# Side-chain replacements in a nanobody designed against a GreA/GreB domain protein

## The starting interface

The starting design is a 113-residue nanobody that sits against a largely helical surface of a GreA/GreB transcription elongation factor C-terminal domain-containing protein from Sphingomonadales. All structures and effects described here are computed predictions of the binding interface, not measurements.

Target sequence: MIADAPASLRPAIILADKEADTLLELAIALSDRCPDLCRMLADEVDRAKIVAKSDLPSNVTTIGSIVRFHDEGSGAVRTVEIVYPSQADIALDRVSVMSPIGAGLIGLSEGQSISWPDLQGRYRRLSIQRVTNPSKSDER

Starting nanobody sequence: DVQLVESGGGLVQPGGSLRLSCAASESISSWKAVAWYRQGPGEQRELVAVIFGGGRTKYADSVKGRFTISRDNAKNMVYLLMSNLRPEDTAVYYCNRVFGDPWGQGTQVTVSS

Co-folded model of the target and the binder:
Amino acid sequence: MIADAPASLRPAIILADKEADTLLELAIALSDRCPDLCRMLADEVDRAKIVAKSDLPSNVTTIGSIVRFHDEGSGAVRTVEIVYPSQADIALDRVSVMSPIGAGLIGLSEGQSISWPDLQGRYRRLSIQRVTNPSKSDER
Amino acid sequence: DVQLVESGGGLVQPGGSLRLSCAASESISSWKAVAWYRQGPGEQRELVAVIFGGGRTKYADSVKGRFTISRDNAKNMVYLLMSNLRPEDTAVYYCNRVFGDPWGQGTQVTVSS
Repeated sequence: MIADAPASLRPAIILADKEADTLLELAIALSDRCPDLCRMLADEVDRAKIVAKSDLPSNVTTIGSIVRFHDEGSGAVRTVEIVYPSQADIALDRVSVMSPIGAGLIGLSEGQSISWPDLQGRYRRLSIQRVTNPSKSDER
Repeated sequence: DVQLVESGGGLVQPGGSLRLSCAASESISSWKAVAWYRQGPGEQRELVAVIFGGGRTKYADSVKGRFTISRDNAKNMVYLLMSNLRPEDTAVYYCNRVFGDPWGQGTQVTVSS
């Protein structure tokens, strides 16, 4: 299987300015450990629409978001919380933003999809069904 | 392709100062992060300082408090002010956007008594 043409299947992401900085810092810090992922995430940040935090839409995946998404590769629908690498915990469905899933979802809005590689480099579609801000979603 | 021209290096005694400059051939205002790197003899290129689009900066521990990165988007210039230089700062210094290609030729900084 050859690589798909991912540019037409990768919408520009939306990031708050401080989050864009944070993602690049993480990519720099982890580049020796996961160089391909870090470069791909940095490319996404370079293509990103940067907004002030107050202008970030509530339906955009950011660090701390709870995201329900469909993984076309496994056929599964999963719900995860996107967290910093040090906070990752599979038993609690807390996924590092510096993982293939986390990096693929960051900055996407509800209803968007992205063609994104798994750990083996195989591209598949990740489709966001729901994005929830935990602090706002806890209110009744 | 963007062309990057580093300048301002030279031979300096320990404790001295230098100001490095980097001229880009096109606008850098859209670059989300711009950095200075250095490469010593037989070593890999390492990041020294980064300045982000919002103006926040970060430094390698080895240079923190001694180096200052800045950018002038209107002039398409990136700067590195180096003070209290040490022999271990001897390297070829390069500027680039983070994860950027291609690289300039760099500018040599040599710190020796």

Numbering is sequential along each chain and follows no antibody scheme. The nanobody's CDR1 lies near target V45, D46 and I50. Its CDR2 faces target D21, L24 and E25, and its CDR3 reaches target D46 and a mostly nonpolar patch around A27, I28, C38 and A42. Each variant is made from, and compared with, the best design so far, called the template. Replacements always refer to the nanobody.

## The CDR2 face and the region around target D46

The first variant is A33T+F52N. In CDR1, A33 only grazes target L24, while F52 in CDR2 rests against target D21, L24 and E25. Predicted binding is far weaker, and the model cannot place the nanobody reliably. Asparagine probably covers L24 poorly compared with an aromatic ring, although the branched threonine may also interfere.

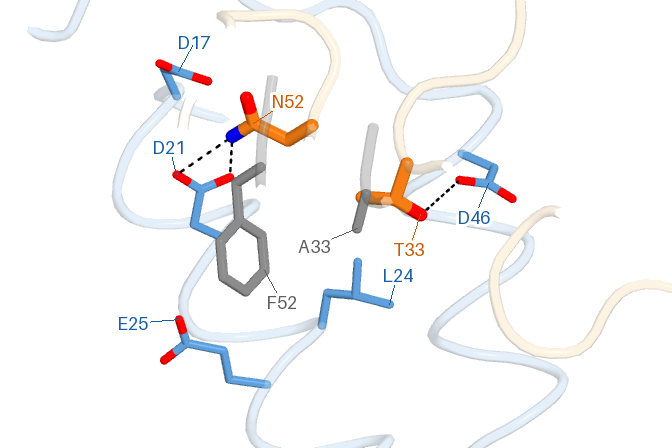
F52N and A33T beside target D21, L24 and E25, with old side chains in gray, new ones in orange and target residues in blue. These views use one predicted model apiece and draw its polar contacts as dashes; the text goes by what most predictions agree on, which may be fewer bonds.

A33S+R97Y adds a hydroxyl at the same marginal CDR1 contact and replaces the CDR3 arginine that forms a salt bridge with target D46. The pair is predicted to be strongly deleterious, leaving no well-defined complex. Tyrosine cannot supply the positive charge, which is a plausible cause, but the serine's part is not separated.

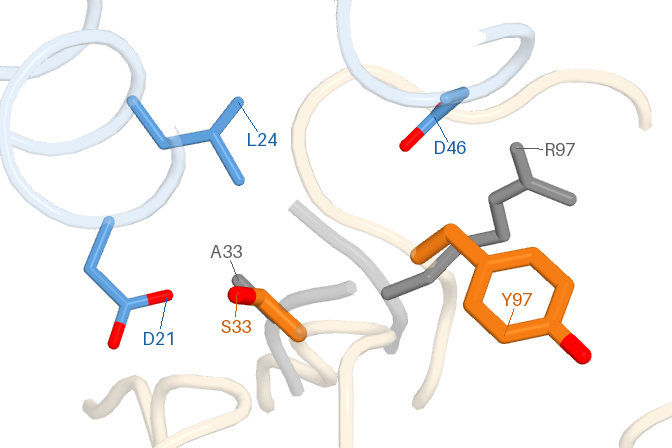
A33S and R97Y with target D21, L24 and D46.

K32N+R56N exchanges two basic residues for neutral amides. K32 lies against target V45, D46 and I50 and hydrogen-bonds to the D46 backbone, while R56 forms salt bridges with target D21 and E25. By the model, this variant is much less likely to bind, and its orientation is uncertain. The shorter, uncharged side chains may be a poor match for this acidic surface.

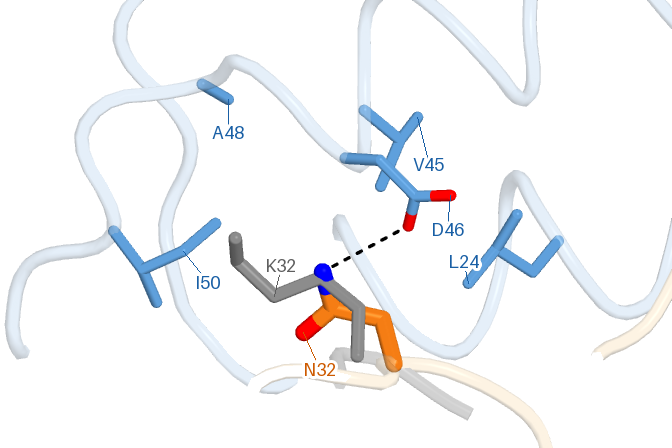
K32N near target V45, D46 and I50.

## The contact rings and their neighbors in CDR1 and CDR3

F52I+F99I replaces both interface phenylalanines: F52, over target L24, and F99 in CDR3, which packs against target A27, I28, S31, C38, R39 and A42. The change is predicted to destabilize the complex severely, and no dependable arrangement emerges. Isoleucine is still hydrophobic, so its shorter, β-branched shape may be the problem at one or both sites.

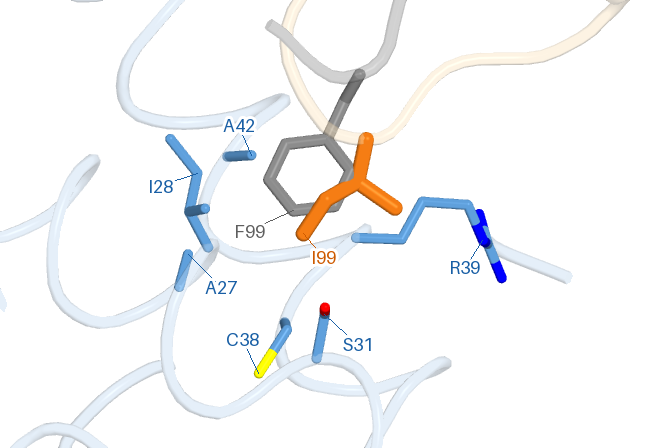
F99I among target A27, I28, S31, C38, R39 and A42.

In F52D+R97A, the ring lying on target D21, L24 and E25 becomes an acid, and the salt-bridge partner of target D46 is cut back to a methyl group. Predicted binding is much weaker, with no convincing docked structure. The aspartate would face acidic neighbors while the alanine gives up a charge pair, so either could be responsible.

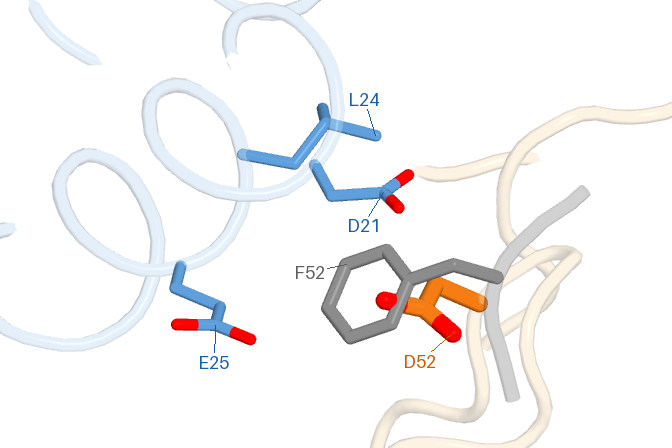
F52D facing target D21, L24 and E25.

F52Y+F99Y adds a hydroxyl to each ring, one over target L24 and the other in the patch around target A27 and C38. The pair is predicted to be essentially neutral, and the template is unchanged. Y52 keeps the packing of F52. Y99 hydrogen-bonds to the backbone of target A27 and, through its own backbone, to R39, but no longer packs on I28 or S31. The polar gains may simply offset the lost packing.

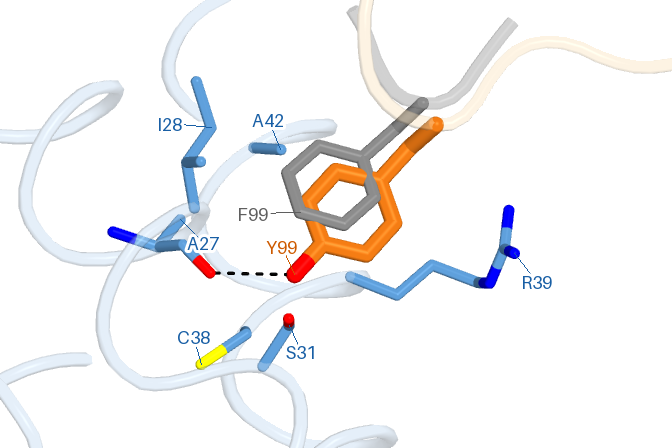
F99Y with target A27, I28, S31, C38, R39 and A42.

R97W+F99H alters CDR3 alone, replacing the arginine paired with target D46 and the phenylalanine set against target A27, C38 and A42. The variant is predicted to bind far more weakly and finds no settled position. Tryptophan brings bulk without charge, and histidine puts a polar ring on a largely nonpolar patch. Either could contribute.

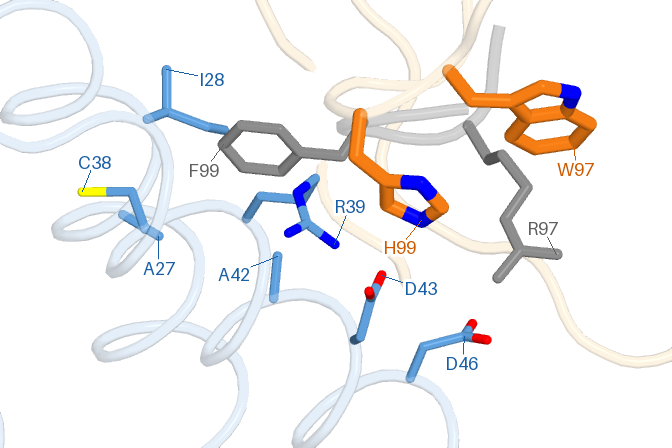
F99H and R97W near target A27, C38, A42 and D46.

A33V+V98I enlarges two small nonpolar residues. A33 scarcely reaches target L24, and V98 in CDR3 packs on target I28. A strongly deleterious effect is predicted, and the binding geometry becomes unreliable. The original contacts do not explain so large an effect, though crowding or a change in loop shape is possible.

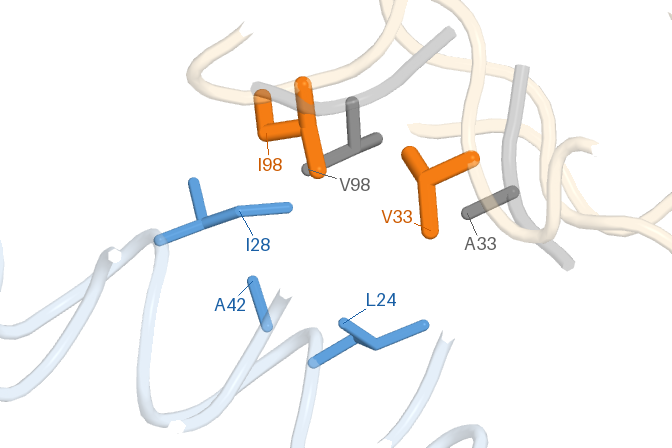
V98I and A33V beside target L24, I28 and A42.

F52R+F99Y places a positive charge where F52 meets target D21, L24 and E25, and again puts tyrosine on the patch around target A27. The model finds binding much less likely and offers no trustworthy placement. This variant differs from the neutral F52Y+F99Y only at position 52, which implicates the arginine. Despite the flanking acids, the site appears to need a ring over L24 more than a complementary charge.

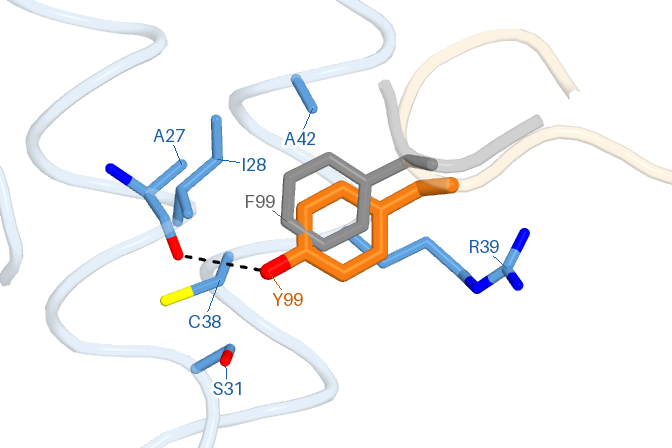
F99Y against target A27, I28, C38 and A42.

F52I+R97V puts β-branched residues in place of the ring over target L24 and the arginine paired with target D46. Predicted binding is again far weaker, without a credible model of the complex. Both the flat packing surface and the charge are removed, and their costs cannot be told apart.

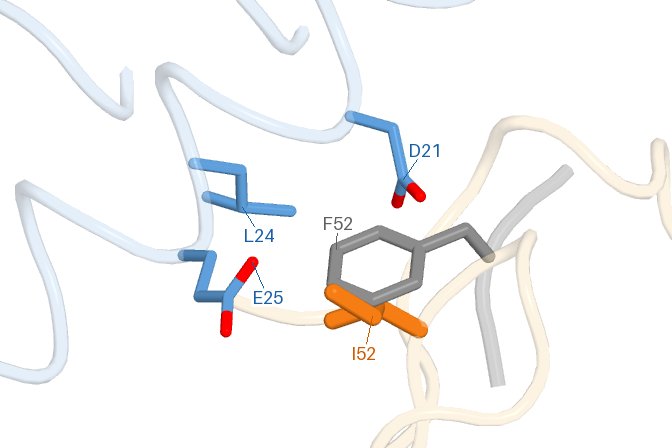
F52I next to target D21, L24 and E25.

## CDR1 and the target surface from D17 to I50

K32Y+F99L replaces the lysine lying on target V45, D46 and I50 and the phenylalanine in the patch around target A27. This variant is predicted to bind much more tightly and becomes the template. Y32 hydrogen-bonds to target D21 and the D17 backbone, packs on A20, L24, V45 and I50, and bonds to D46 through its own backbone. L99 makes a more compact contact with target A27, C38 and A42, and nanobody R56 gains packing on target D21. The tyrosine's reach, the leucine's fit or both may account for the gain.

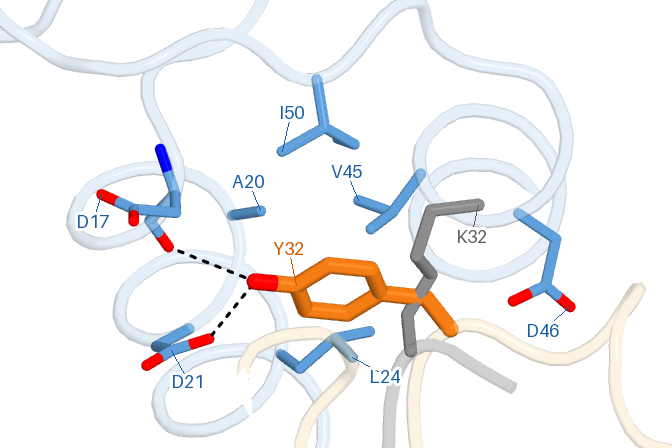
K32Y among target D17, A20, D21, L24, V45, D46 and I50.

S30V+Y32I modifies this new template in CDR1, where S30 just brushes target D46 and Y32 spans from target D17 to I50. Predicted binding is weaker. V30 remains peripheral. I32 keeps packing on target L24 and I50 and the backbone bond to D46, but loses the links to D17, A20, D21 and V45. Nanobody L99 picks up target R39, while R56 loses its packing on D21. The loss of polar contacts at position 32 is a likely contributor, although it is not isolated.

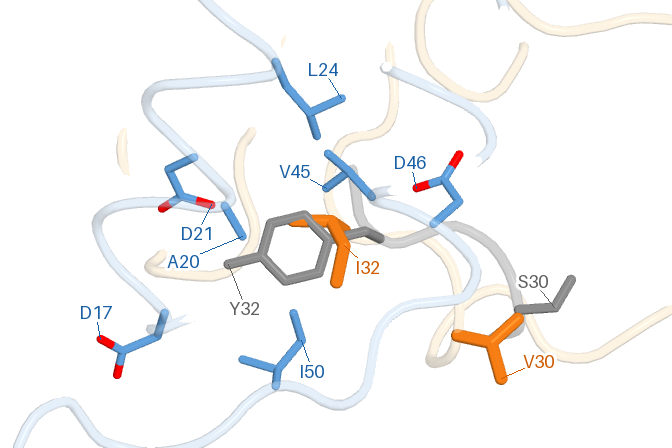
Y32I and S30V with target D17, D21, L24, D46 and I50.

A33V+F52V introduces valine for the alanine at the fringe of target L24 and D46 and for the ring on target D21, L24 and E25. The pair is predicted to destabilize the complex greatly, and the nanobody has no clear position. Valine may be too small at 52, too bulky at 33, or both.

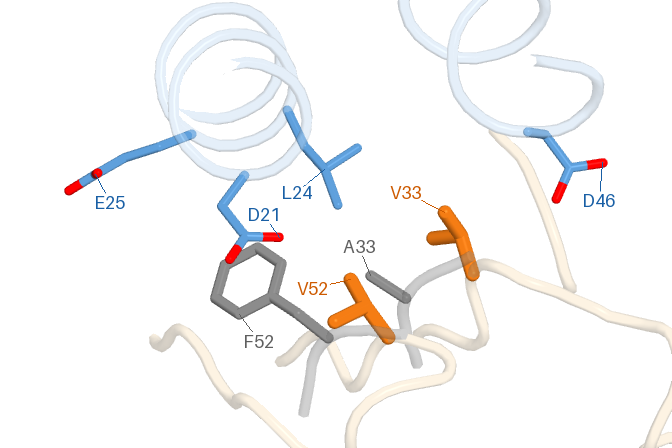
F52V and A33V near target D21, L24, E25 and D46.

Y32P+K58D removes the tyrosine that hydrogen-bonds to target D17, D21 and D46, and reverses the charge of the CDR2 lysine that packs and pairs with target E25. The variant is predicted to bind more weakly. P32 packs on target L24, V45, D46 and I50 but, having neither a hydroxyl nor a backbone NH, makes no hydrogen bond. D58 has no lasting target contact and is probably repelled by E25. Nanobody R56 loses packing on D21, and the new packing of R97 on target D46 and L99 on target S31 evidently does not compensate.

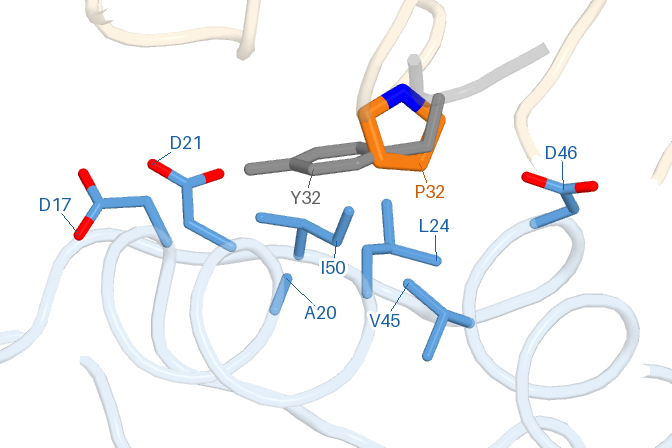
Y32P with target D17, D21, L24, V45, D46 and I50.

## The loops along the target's D17–I28 stretch

G54T+V98P changes a CDR2 glycine that has no persistent target contact and the CDR3 valine that now packs on target L24 and I28. The combination is predicted to be beneficial and is carried forward. T54 packs on target D17 and D21 and hydrogen-bonds to D21, while P98 keeps the valine's contacts. Nanobody L99 gains target S31. Three nanobody residues give up interactions: L47 its packing on target I28, R56 its packing on D21, and D101 its salt bridge with R39. Threonine may help by extending the interface and proline by stiffening CDR3, but neither is tested alone.

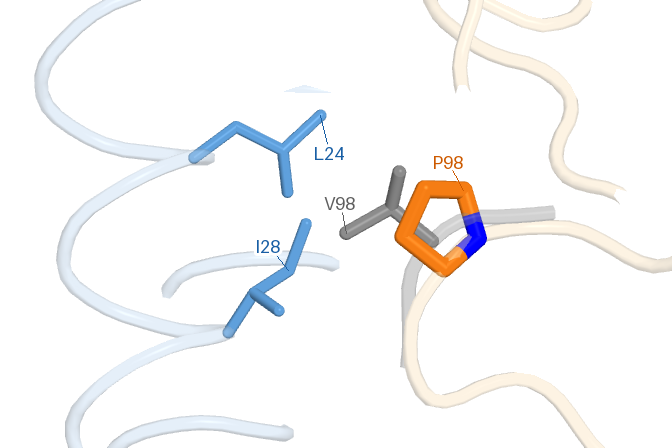
V98P against target L24 and I28.

W31H+Y32K replaces a CDR1 tryptophan that only skims target D46, and restores lysine in place of the tyrosine bonded to target D17, D21 and D46 and packed on A20, D21, L24, V45 and I50. Predicted binding is stronger, and both replacements are retained. H31 packs on target I50, and K32 hydrogen-bonds to the D46 backbone. Elsewhere, the backbone of nanobody G53 bonds to target D21, T54 packs on K18, and R97 adds a salt bridge with D43. Removing the bulky rings may let the other loops settle closer, and lysine suits the acidic surroundings. Tyrosine at 32 is thus dispensable in this setting.

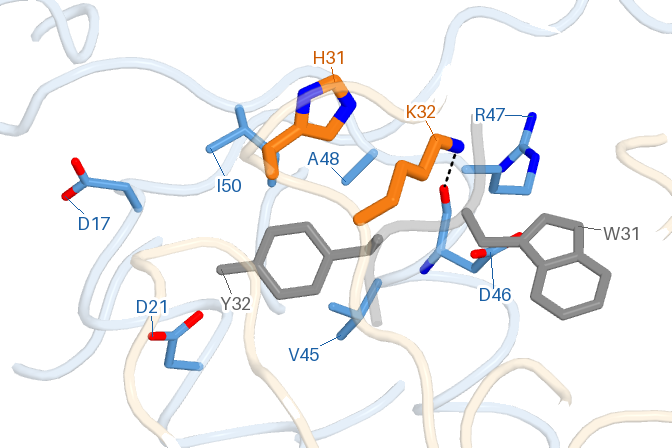
Y32K and W31H near target D17, D21, V45, D46 and I50.

## What the predictions favor at this interface

The best design carries W31H+G54T+V98P+F99L, with position 32 back at its original lysine. It has a confidently modelled interface and is predicted to bind much more tightly than the starting design.

Final nanobody sequence: DVQLVESGGGLVQPGGSLRLSCAASESISSHKAVAWYRQGPGEQRELVAVIFGTGRTKYADSVKGRFTISRDNAKNMVYLLMSNLRPEDTAVYYCNRPLGDPWGQGTQVTVSS

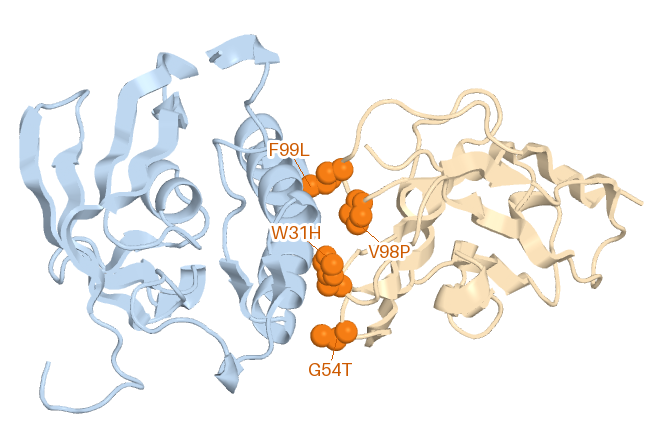
The whole final complex, with the target in pale blue, the nanobody in pale orange and side chains that differ from the start as orange spheres.

The predictions favor nonpolar packing on the target's helices, bordered by positive charges and hydrogen-bond donors. Nanobody position 52 appears to need phenylalanine or tyrosine over target L24. In CDR3, the favored pairing is proline at 98 against target L24 and I28, with leucine at 99 against A27, I28, S31, C38 and A42.

Around this core, the model favors nanobody R97 for target D43 and D46, R56 and K58 for E25, and threonine at 54 for D21. Position 32 does best with a side chain that can donate a hydrogen bond at some distance, either tyrosine or, next to H31 on target I50, lysine.

The predictions disfavor variants with a nonaromatic residue at 52, anything larger than alanine at 33, no charge at 97, or an acid facing target E25. Because every variant combines two replacements, most of these preferences rest on patterns or single pairings rather than isolated effects.